Design review of a minibinder against an Atribacterota peroxiredoxin

The target is a thioredoxin-dependent peroxiredoxin from Atribacterota: MKEKLVFPDFHLKGYVPETQREEDFSLNSFSGKWVIFYFYPRDATPGCTKEAIAFTEKLEEIRSKGVEVVGVSTQSVESHQKFAKKYNLKHILLSDDESLSKNLGILGVTGTAARTTFLVDPQGFIVKDWKKVKVAQHVEEVLEAIDEQCNC

The starting design is a 94-residue minibinder: DRRYRRMARALVANQNKPLEEILRDPENRRILRELLREMGQGAGEEELEDFLDAVRNEFFAIGFEEDIDPDKITPEEAAAIFRRVIRKLRRAYQ

The predicted pose of the binder on its target:
């Protein structure tokens, strides 16, 4: 990828498990930080649950490297809250109103995001992406990419 | 409809397995292709896989939203959810 892409700006609500609160987010909310934005089709489906648990299990390690983890799907904050409580998820879940997934070209016909992960640098550029993610080993791949890119 | 009951049963039985397990059964493949064609869509291998993935995600999402435990779901509940999924997908393809 010779040309850097800018991650689209957004204005979305998200659920924050650590505070148990709904909050408003934009890309600027993460300015100056590395961010993993992982998109998934639906809360609490088998593959989405396995992926979310894997990210939560590695969250402290990822954050220790200066990286935030944000899960994104087109479901409501209420659904995200229920999902996070049931599976003890610890990272932010954004409620995409379809616009972010559409701007990224990953919105499916049912109004769901394709399983796609982006590593975004502190200036908002997409440094790496994973399309059509296979859930097994994905978080390990992300950790490797963080080590390669984020030695800040 | 018998197709809906069969596919709903297959989704529940294979909920923790790759979608390829559902596709190994020729009858499941036939039903999925038939449903795709009824929606005016191509029925090649990639379309079949994408369709099954969408169906599976919607099926389990509805169950989750309605607090239906997939380990305790009855065949009747599963078939009813599957019918709702197909109706939603038909609308989305229009």
């Amino acid at each position: 990828m010779k040309e850097k892409l800018v991650f689209p700006d957004f204005h979305l609500k998200g659920y924050v498990p650590e505070t148990q609160r709904e909050e408003d987010f934009s890309l600027n909310s993460f300015s100056g930080k590395w961010v993993i934005f992982y998109f998934y089709p639906r809360d609490a489906t088998p593959g989405c649950t396995k992926e979310a648990i894997a990210f939560t299990e590695k969250l402290e390690e990822i954050r220790s490297k200066g990286v935030e983890v944000v899960g994104v799907s087109t479901q409501s904050v209420e659904s995200h809250q229920k999902f996070a409580k049931k599976y003890n998820l610890k990272h932010i879940l954004l409620s995409d109103d379809e616009s972010l997934s559409k701007n990224l070209g990953i919105l499916g016909v049912t109004g769901t995001a394709a399983r796609t992960t982006f590593l975004v640098d502190p200036q908002g550029f997409i440094v790496k992406d994973w399309k059509k993610v296979k859930v097994a080993q994905h978080v390990e791949e992300v950790l490797e990419a963080i080590d390669e890119q984020c030695n800040c | 409809d018998r197709r809906y009951r069969r596919m709903a049963r297959a989704l529940v039985a294979n909920q923790n397995k790759p979608l390829e397990e559902i596709l190994r059964d020729p009858e499941n493949r036939r039903i999925l292709r038939e449903l795709l064609r009824e929606m005016g869509q191509g029925a090649g291998e990639e379309e079949l896989e994408d369709f099954l993935d969408a169906v599976r995600n919607e099926f389990f999402a509805i169950g989750f939203e309605e607090d239906i435990d997939p380990d305790k779901i009855t065949p009747e509940e599963a078939a009813a959810i599957f019918r709702r999924v197909i109706r939603k997908l038909r609308r989305a393809y229009q």

The site centres on target residues Pro41 to Pro46, with target Lys82, Phe83 and Lys132 also taking part. Binder helix 4 runs across this surface, while helix 5 meets a target loop at Val109 and Thr110. All structures and outcomes here are computed predictions, not measurements. Each variant is built on and compared with the best design so far, called the template.

Ala61 to Gly with Leu89 to Met: a far worse predicted binder. In the template, binder Ala61 rests against target Arg42 and binder Leu89 against target Thr110, but the variant cannot be placed reliably. Glycine removes a methyl group and tends to loosen helices, a plausible cause, though the methionine may contribute. Neither replacement is kept.

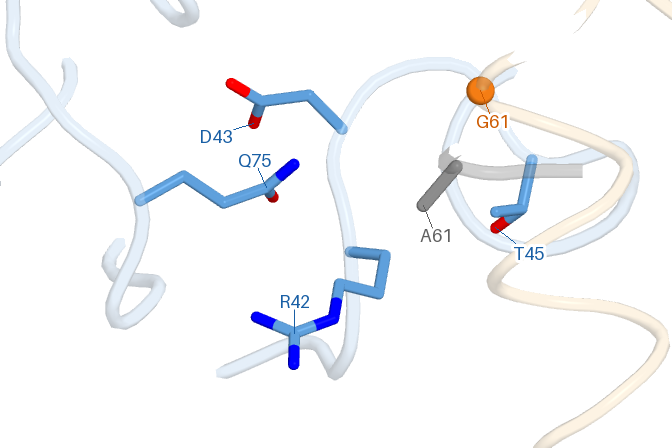
Ala61 to Gly, laid onto the template's pose, with the old side chain gray, the new residue orange, and target Arg42, Asp43, Thr45 and Gln75 blue. In every panel, a dashed line is a polar contact in that particular model; the text follows the consensus of the predictions, so the two can differ.

Versus the template, Glu58 to Lys with Glu65 to Ala is predicted to bind far worse. Binder Glu58 forms a salt bridge with target Arg42, and binder Glu65 has a backbone hydrogen bond to target Lys82. The variant has no dependable pose, but a lysine facing the arginine would presumably turn attraction into repulsion. The starting design remains the template.

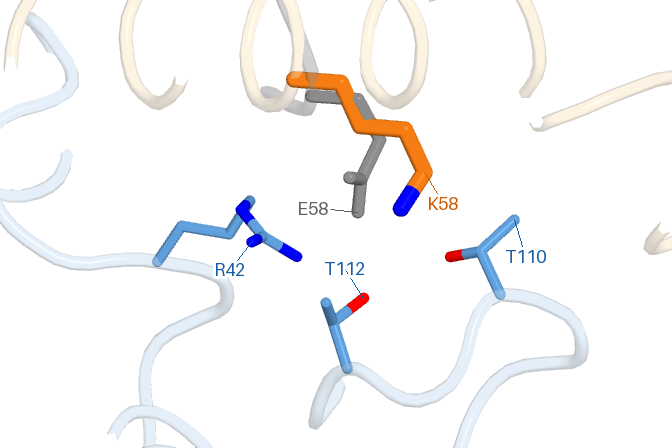
Glu58 to Lys, with target Arg42, Thr110 and Thr112.

The variant with Glu49 to Tyr, Ala54 to Leu and Arg56 to Gln is predicted to bind more strongly than the template. None of the old residues holds a steady contact. Now binder Gln56 lies against target Pro46 and binder Leu54 grazes target Val109 and Thr110, while binder Tyr49 has no settled partner. Elsewhere, binder Asp50 gains a salt bridge with target Lys132, and binder Asn57 and Glu58 gain hydrogen bonds to target Thr45 and Thr110 respectively, although binder Leu89 leaves that last threonine. Helix 4 may be seating better overall, and no single replacement can take the credit. This becomes the template.

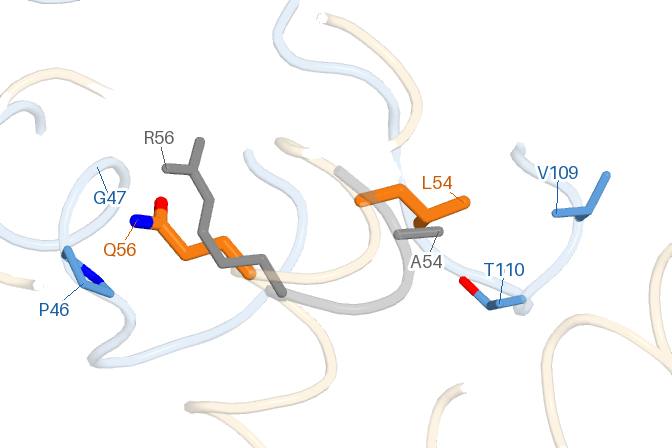
Arg56 to Gln and Ala54 to Leu, with target Pro46, Gly47, Val109 and Thr110.

Modelling Lys17 to Leu, Asn57 to Leu and Ala92 to Asn suggests poorer binding. Binder Leu57 fits against target Pro41 and Thr45 but cannot make the asparagine's hydrogen bond to the threonine. Binder Asn92 gives up packing against target Val109, and binder Leu17 loses a faint contact with target Lys50. The salt bridge from binder Asp50 also goes, and binder Leu54 takes over from Glu58 and Lys88 in packing against target Thr110. The lost polar contacts may be part of the cost. The template stays.

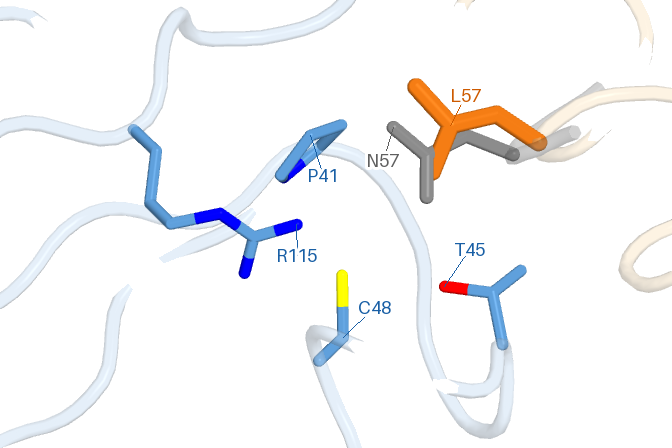
Asn57 to Leu, with target Pro41, Thr45, Cys48 and Arg115.

Asp53 to Glu with Gly63 to Phe: a far better predicted binder. Binder Asp53 scarcely reaches target Arg115, whereas glutamate, one methylene longer, forms a salt bridge with it. Binder position 63 has no steady target contact before or after, but replacing a glycine may stabilise helix 4, so either change could contribute. Both are carried into the new template.

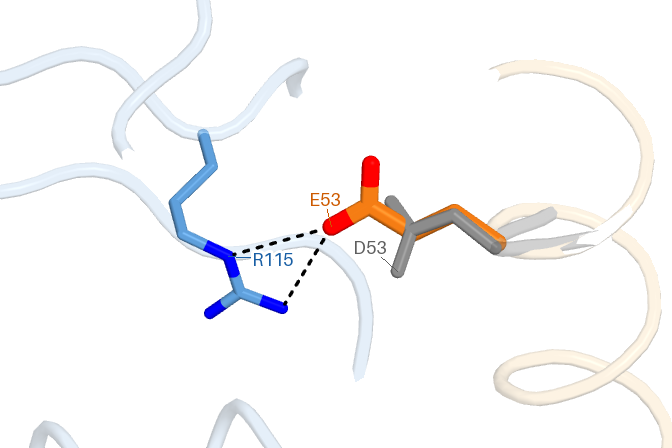
Asp53 to Glu, with target Arg115.

Against this template, Asn16 to Phe with Glu46 to Leu is expected to bind far worse. Binder Asn16, in a loop, has a backbone hydrogen bond to target Lys50, and binder Glu46 pairs with target Lys132. Leucine cannot keep that salt bridge, and phenylalanine might disturb the loop, but the variant's placement is too uncertain to tell. It is dropped.

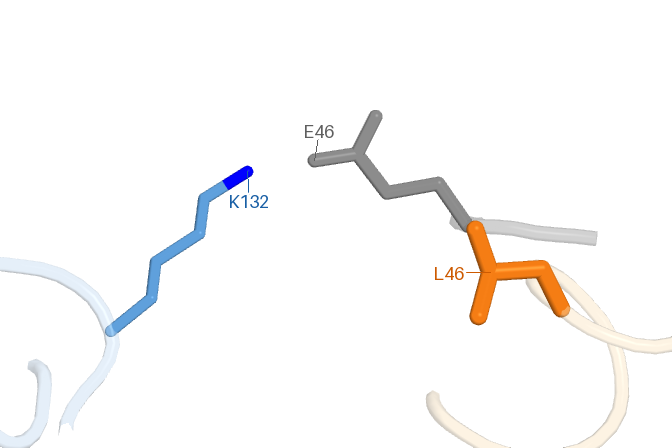
Glu46 to Leu, with target Lys132.

The Tyr49 to Met and Phe60 to Ala variant is predicted to show much weaker binding. In the current template, binder Tyr49 leans on target Lys134, a contact methionine does not keep. Binder Phe60 covers target Thr45 and Pro46, while alanine reaches only the threonine. Aromatic rings pack well against proline and along lysine side chains, so lost nonpolar contact is a likely cause. Both rings stay.

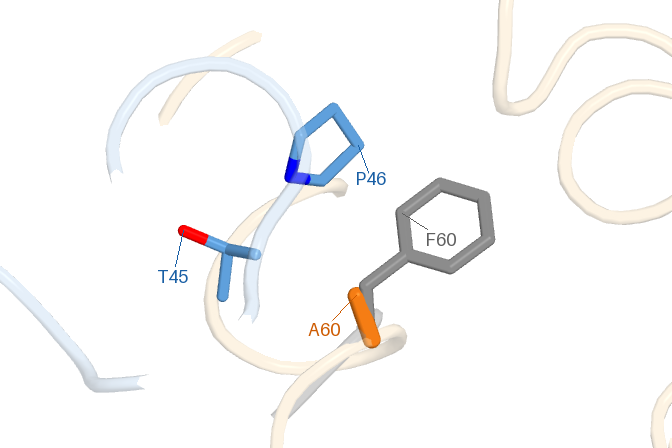
Phe60 to Ala, with target Thr45 and Pro46.

Modelling Glu58 to Thr with Lys88 to Tyr suggests poorer binding. Binder Tyr88 removes a positive charge near target Arg42 and hydrogen bonds to both that arginine and the backbone of target Thr110. However, binder Thr58 only brushes target Arg42, losing the glutamate's salt bridge and its hydrogen bond to target Thr110. A salt bridge that binder Glu65 now makes with the same arginine disappears too. These losses seem to outweigh the gains, and the template is unchanged.

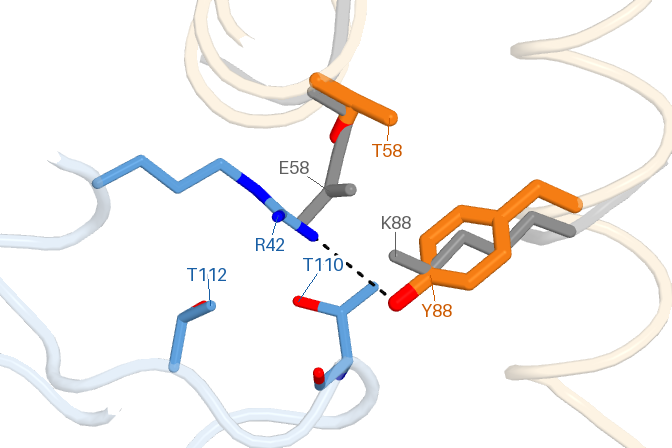
Lys88 to Tyr and Glu58 to Thr, with target Arg42, Thr110 and Thr112.

Asn57 to Ser, Ala92 to Leu and Tyr93 to Ala: a much worse binder in the prediction. The shorter serine loses the hydrogen bond to target Thr45 and only skims that loop. On helix 5, binder Leu92 shifts to target Thr110 and binder Ala93 makes no steady contact, so neither covers target Val109 any longer. Both patches probably suffer, and nothing is carried forward.

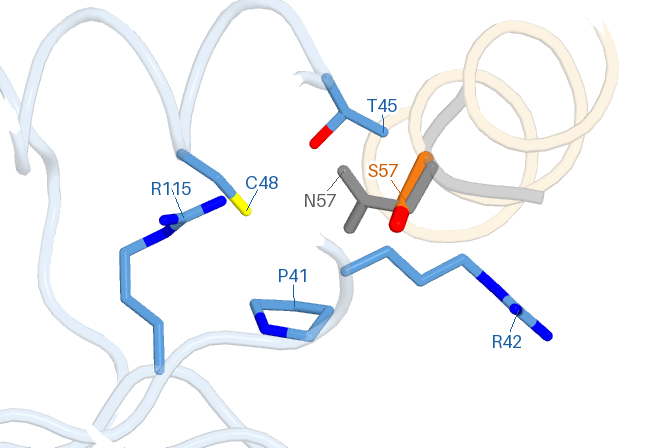
Asn57 to Ser, with target Pro41, Arg42, Thr45, Cys48 and Arg115.

Versus the template, Lys17 to Phe, Phe64 to Leu and Glu65 to Leu together are computed to bind far worse. Binder Phe64 nestles among target Asp43, Ala44, Lys82 and Phe83, binder Glu65 pairs with target Arg42, and binder Lys17 just reaches target Lys50. No reliable pose emerges for the variant, perhaps because it loses a broad ring and an acid side by side. It is set aside.

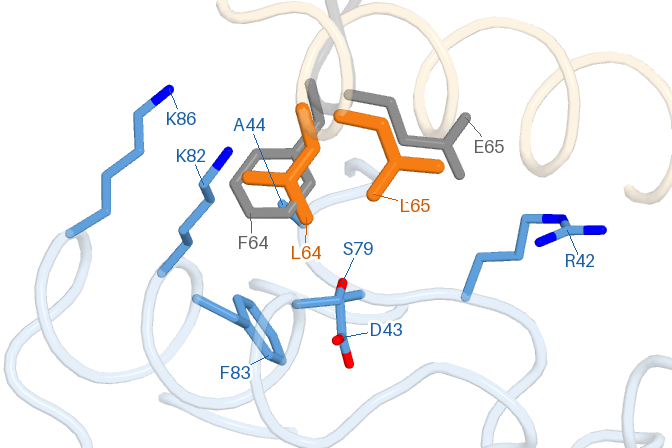
Phe64 to Leu and Glu65 to Leu, with target Arg42, Asp43, Ala44, Ser79, Lys82, Phe83 and Lys86.

The Asp50 to Glu and Leu54 to Ile variant is expected to bind about as well as the template. Either acid at binder position 50 pairs with target Lys132, and either nonpolar residue at 54 lightly touches target Val109 and Thr110. Chemistry and contacts are conserved, and the template is retained.

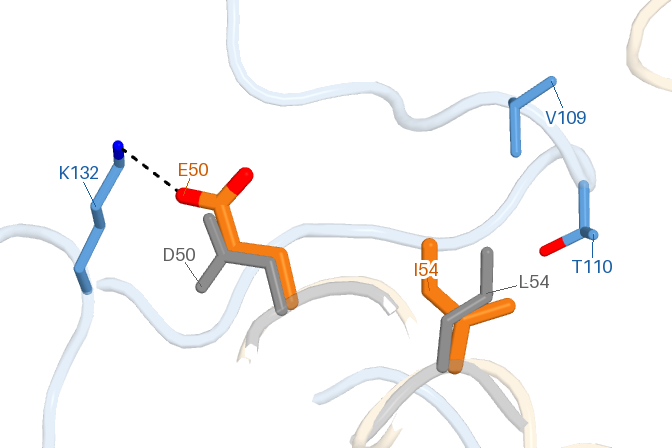
Asp50 to Glu and Leu54 to Ile, with target Val109, Thr110 and Lys132.

Modelling Asn57 to Asp with Glu58 to Asp suggests far poorer binding. Binder Asp57 keeps the hydrogen bond to target Thr45 and adds a salt bridge with target Arg115. Binder Asp58 still pairs with target Arg42 but no longer reaches target Thr110. These contacts do not explain so large a drop, though adjacent aspartates may weaken the helix. Neither is adopted.

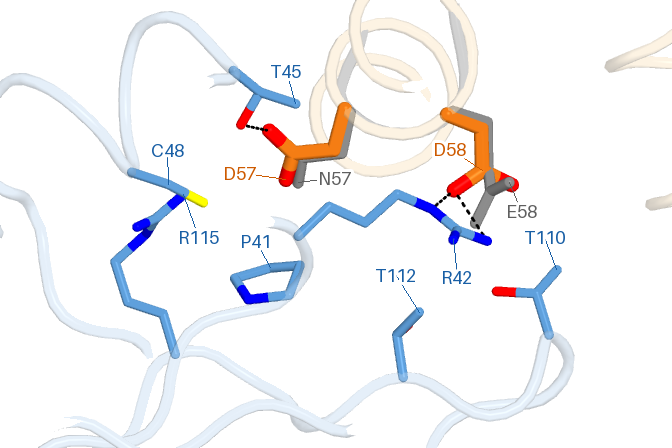
Asn57 to Asp and Glu58 to Asp, with target Pro41, Arg42, Thr45, Cys48, Thr110, Thr112 and Arg115.

Phe64 to His with Ala92 to Arg: a worse predicted binder. Binder His64 keeps the ring's packing partners and adds hydrogen bonds to target Ser79. Binder Arg92 trades packing against target Val109 for a hydrogen bond to its backbone. Farther away, binder Tyr49 and Asp50 lose target Lys134 and Lys132 respectively, which may outweigh the new bonds. The template stands.

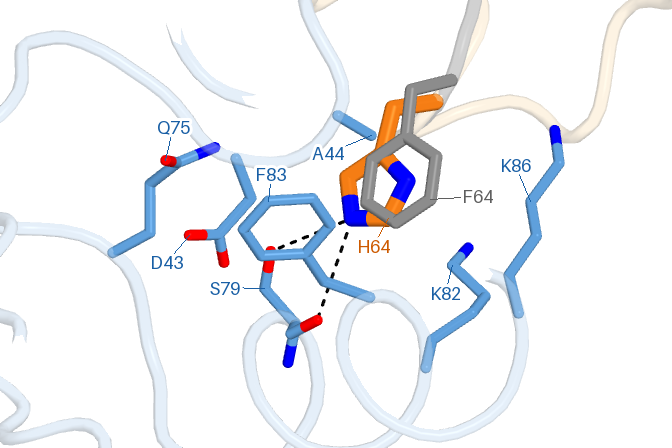
Phe64 to His, with target Asp43, Ala44, Gln75, Ser79, Lys82, Phe83 and Lys86.

Relative to the template, Glu20 to Met, Glu46 to Asp and Glu65 to Tyr together are predicted to bind worse. Binder Met20 loses a slight contact with target Lys134, and binder Asp46 appears too short to reach target Lys132. Binder Tyr65 packs against and hydrogen bonds to target Ser79, but gives up the salt bridge with target Arg42. Lost charge pairing is a likely cause, and the variant is not kept.

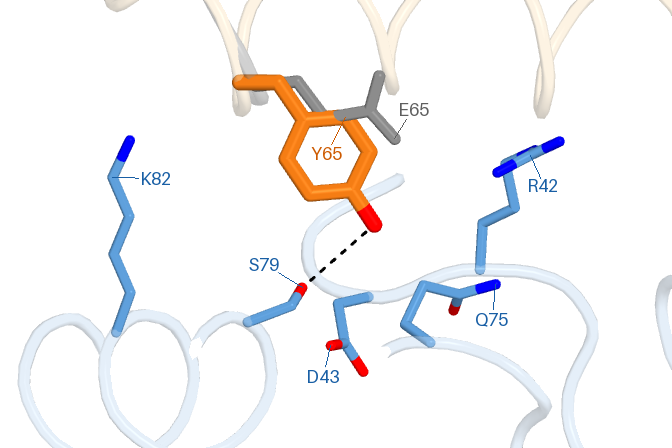
Glu65 to Tyr, with target Arg42, Asp43, Gln75, Ser79 and Lys82.

The variant with Glu58 to Pro, Ala61 to Glu and Glu65 to Asp is expected to show far weaker binding. Each of these binder positions contacts target Arg42 in the template, and the variant finds no trustworthy placement. Proline may distort helix 4 as well as removing a salt bridge, and glutamate may crowd the space alanine fits. The template holds.

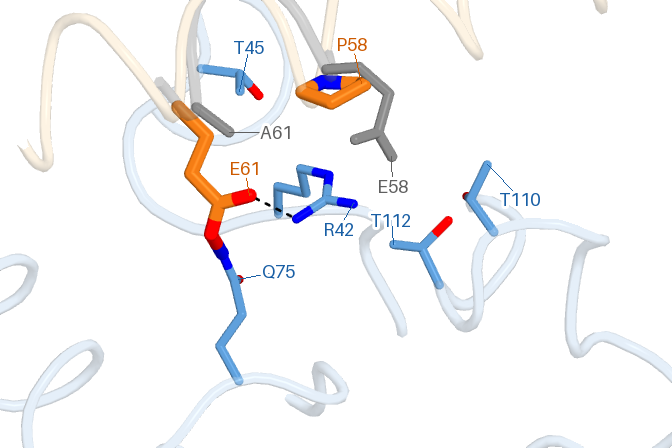
Glu58 to Pro and Ala61 to Glu, with target Arg42, Thr45, Gln75, Thr110 and Thr112.

The best design overall carries Glu49 to Tyr, Asp53 to Glu, Ala54 to Leu, Arg56 to Gln and Gly63 to Phe. Its interface is confidently modelled, and it is predicted to bind far better than the start.

Its sequence is: DRRYRRMARALVANQNKPLEEILRDPENRRILRELLREMGQGAGEEELYDFLELVQNEFFAIFFEEDIDPDKITPEEAAAIFRRVIRKLRRAYQ

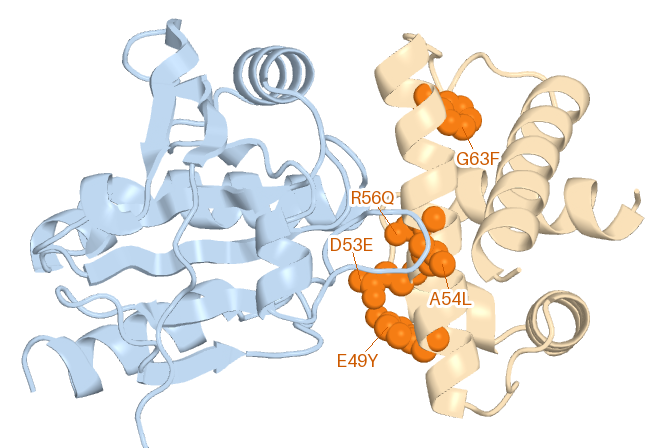
The final complex, with the target pale blue, the binder pale orange and side chains that differ from the start as orange spheres.

The predictions favor a helix whose acids reach the target's basic residues: binder Glu53 for target Arg115, binder Glu58 and Glu65 for target Arg42, and binder Glu46, with either acid at 50, for target Lys132. Along target Pro41 to Pro46, they favor a hydrogen-bonding asparagine at binder position 57, glutamine at 56, a small alanine at 61 and phenylalanines at 60 and 64. Binder Ala92 and Tyr93 supply nonpolar cover for target Val109, as binder Tyr49 does for target Lys134.

Because the replacements come in groups, each preference is an inference. The predictions disfavor removing or shortening the binder's glutamates at 46, 58 and 65, trimming its interface rings, and putting glycine or proline into helix 4. They also give no support to adding hydrogen bonds at the expense of existing salt bridges.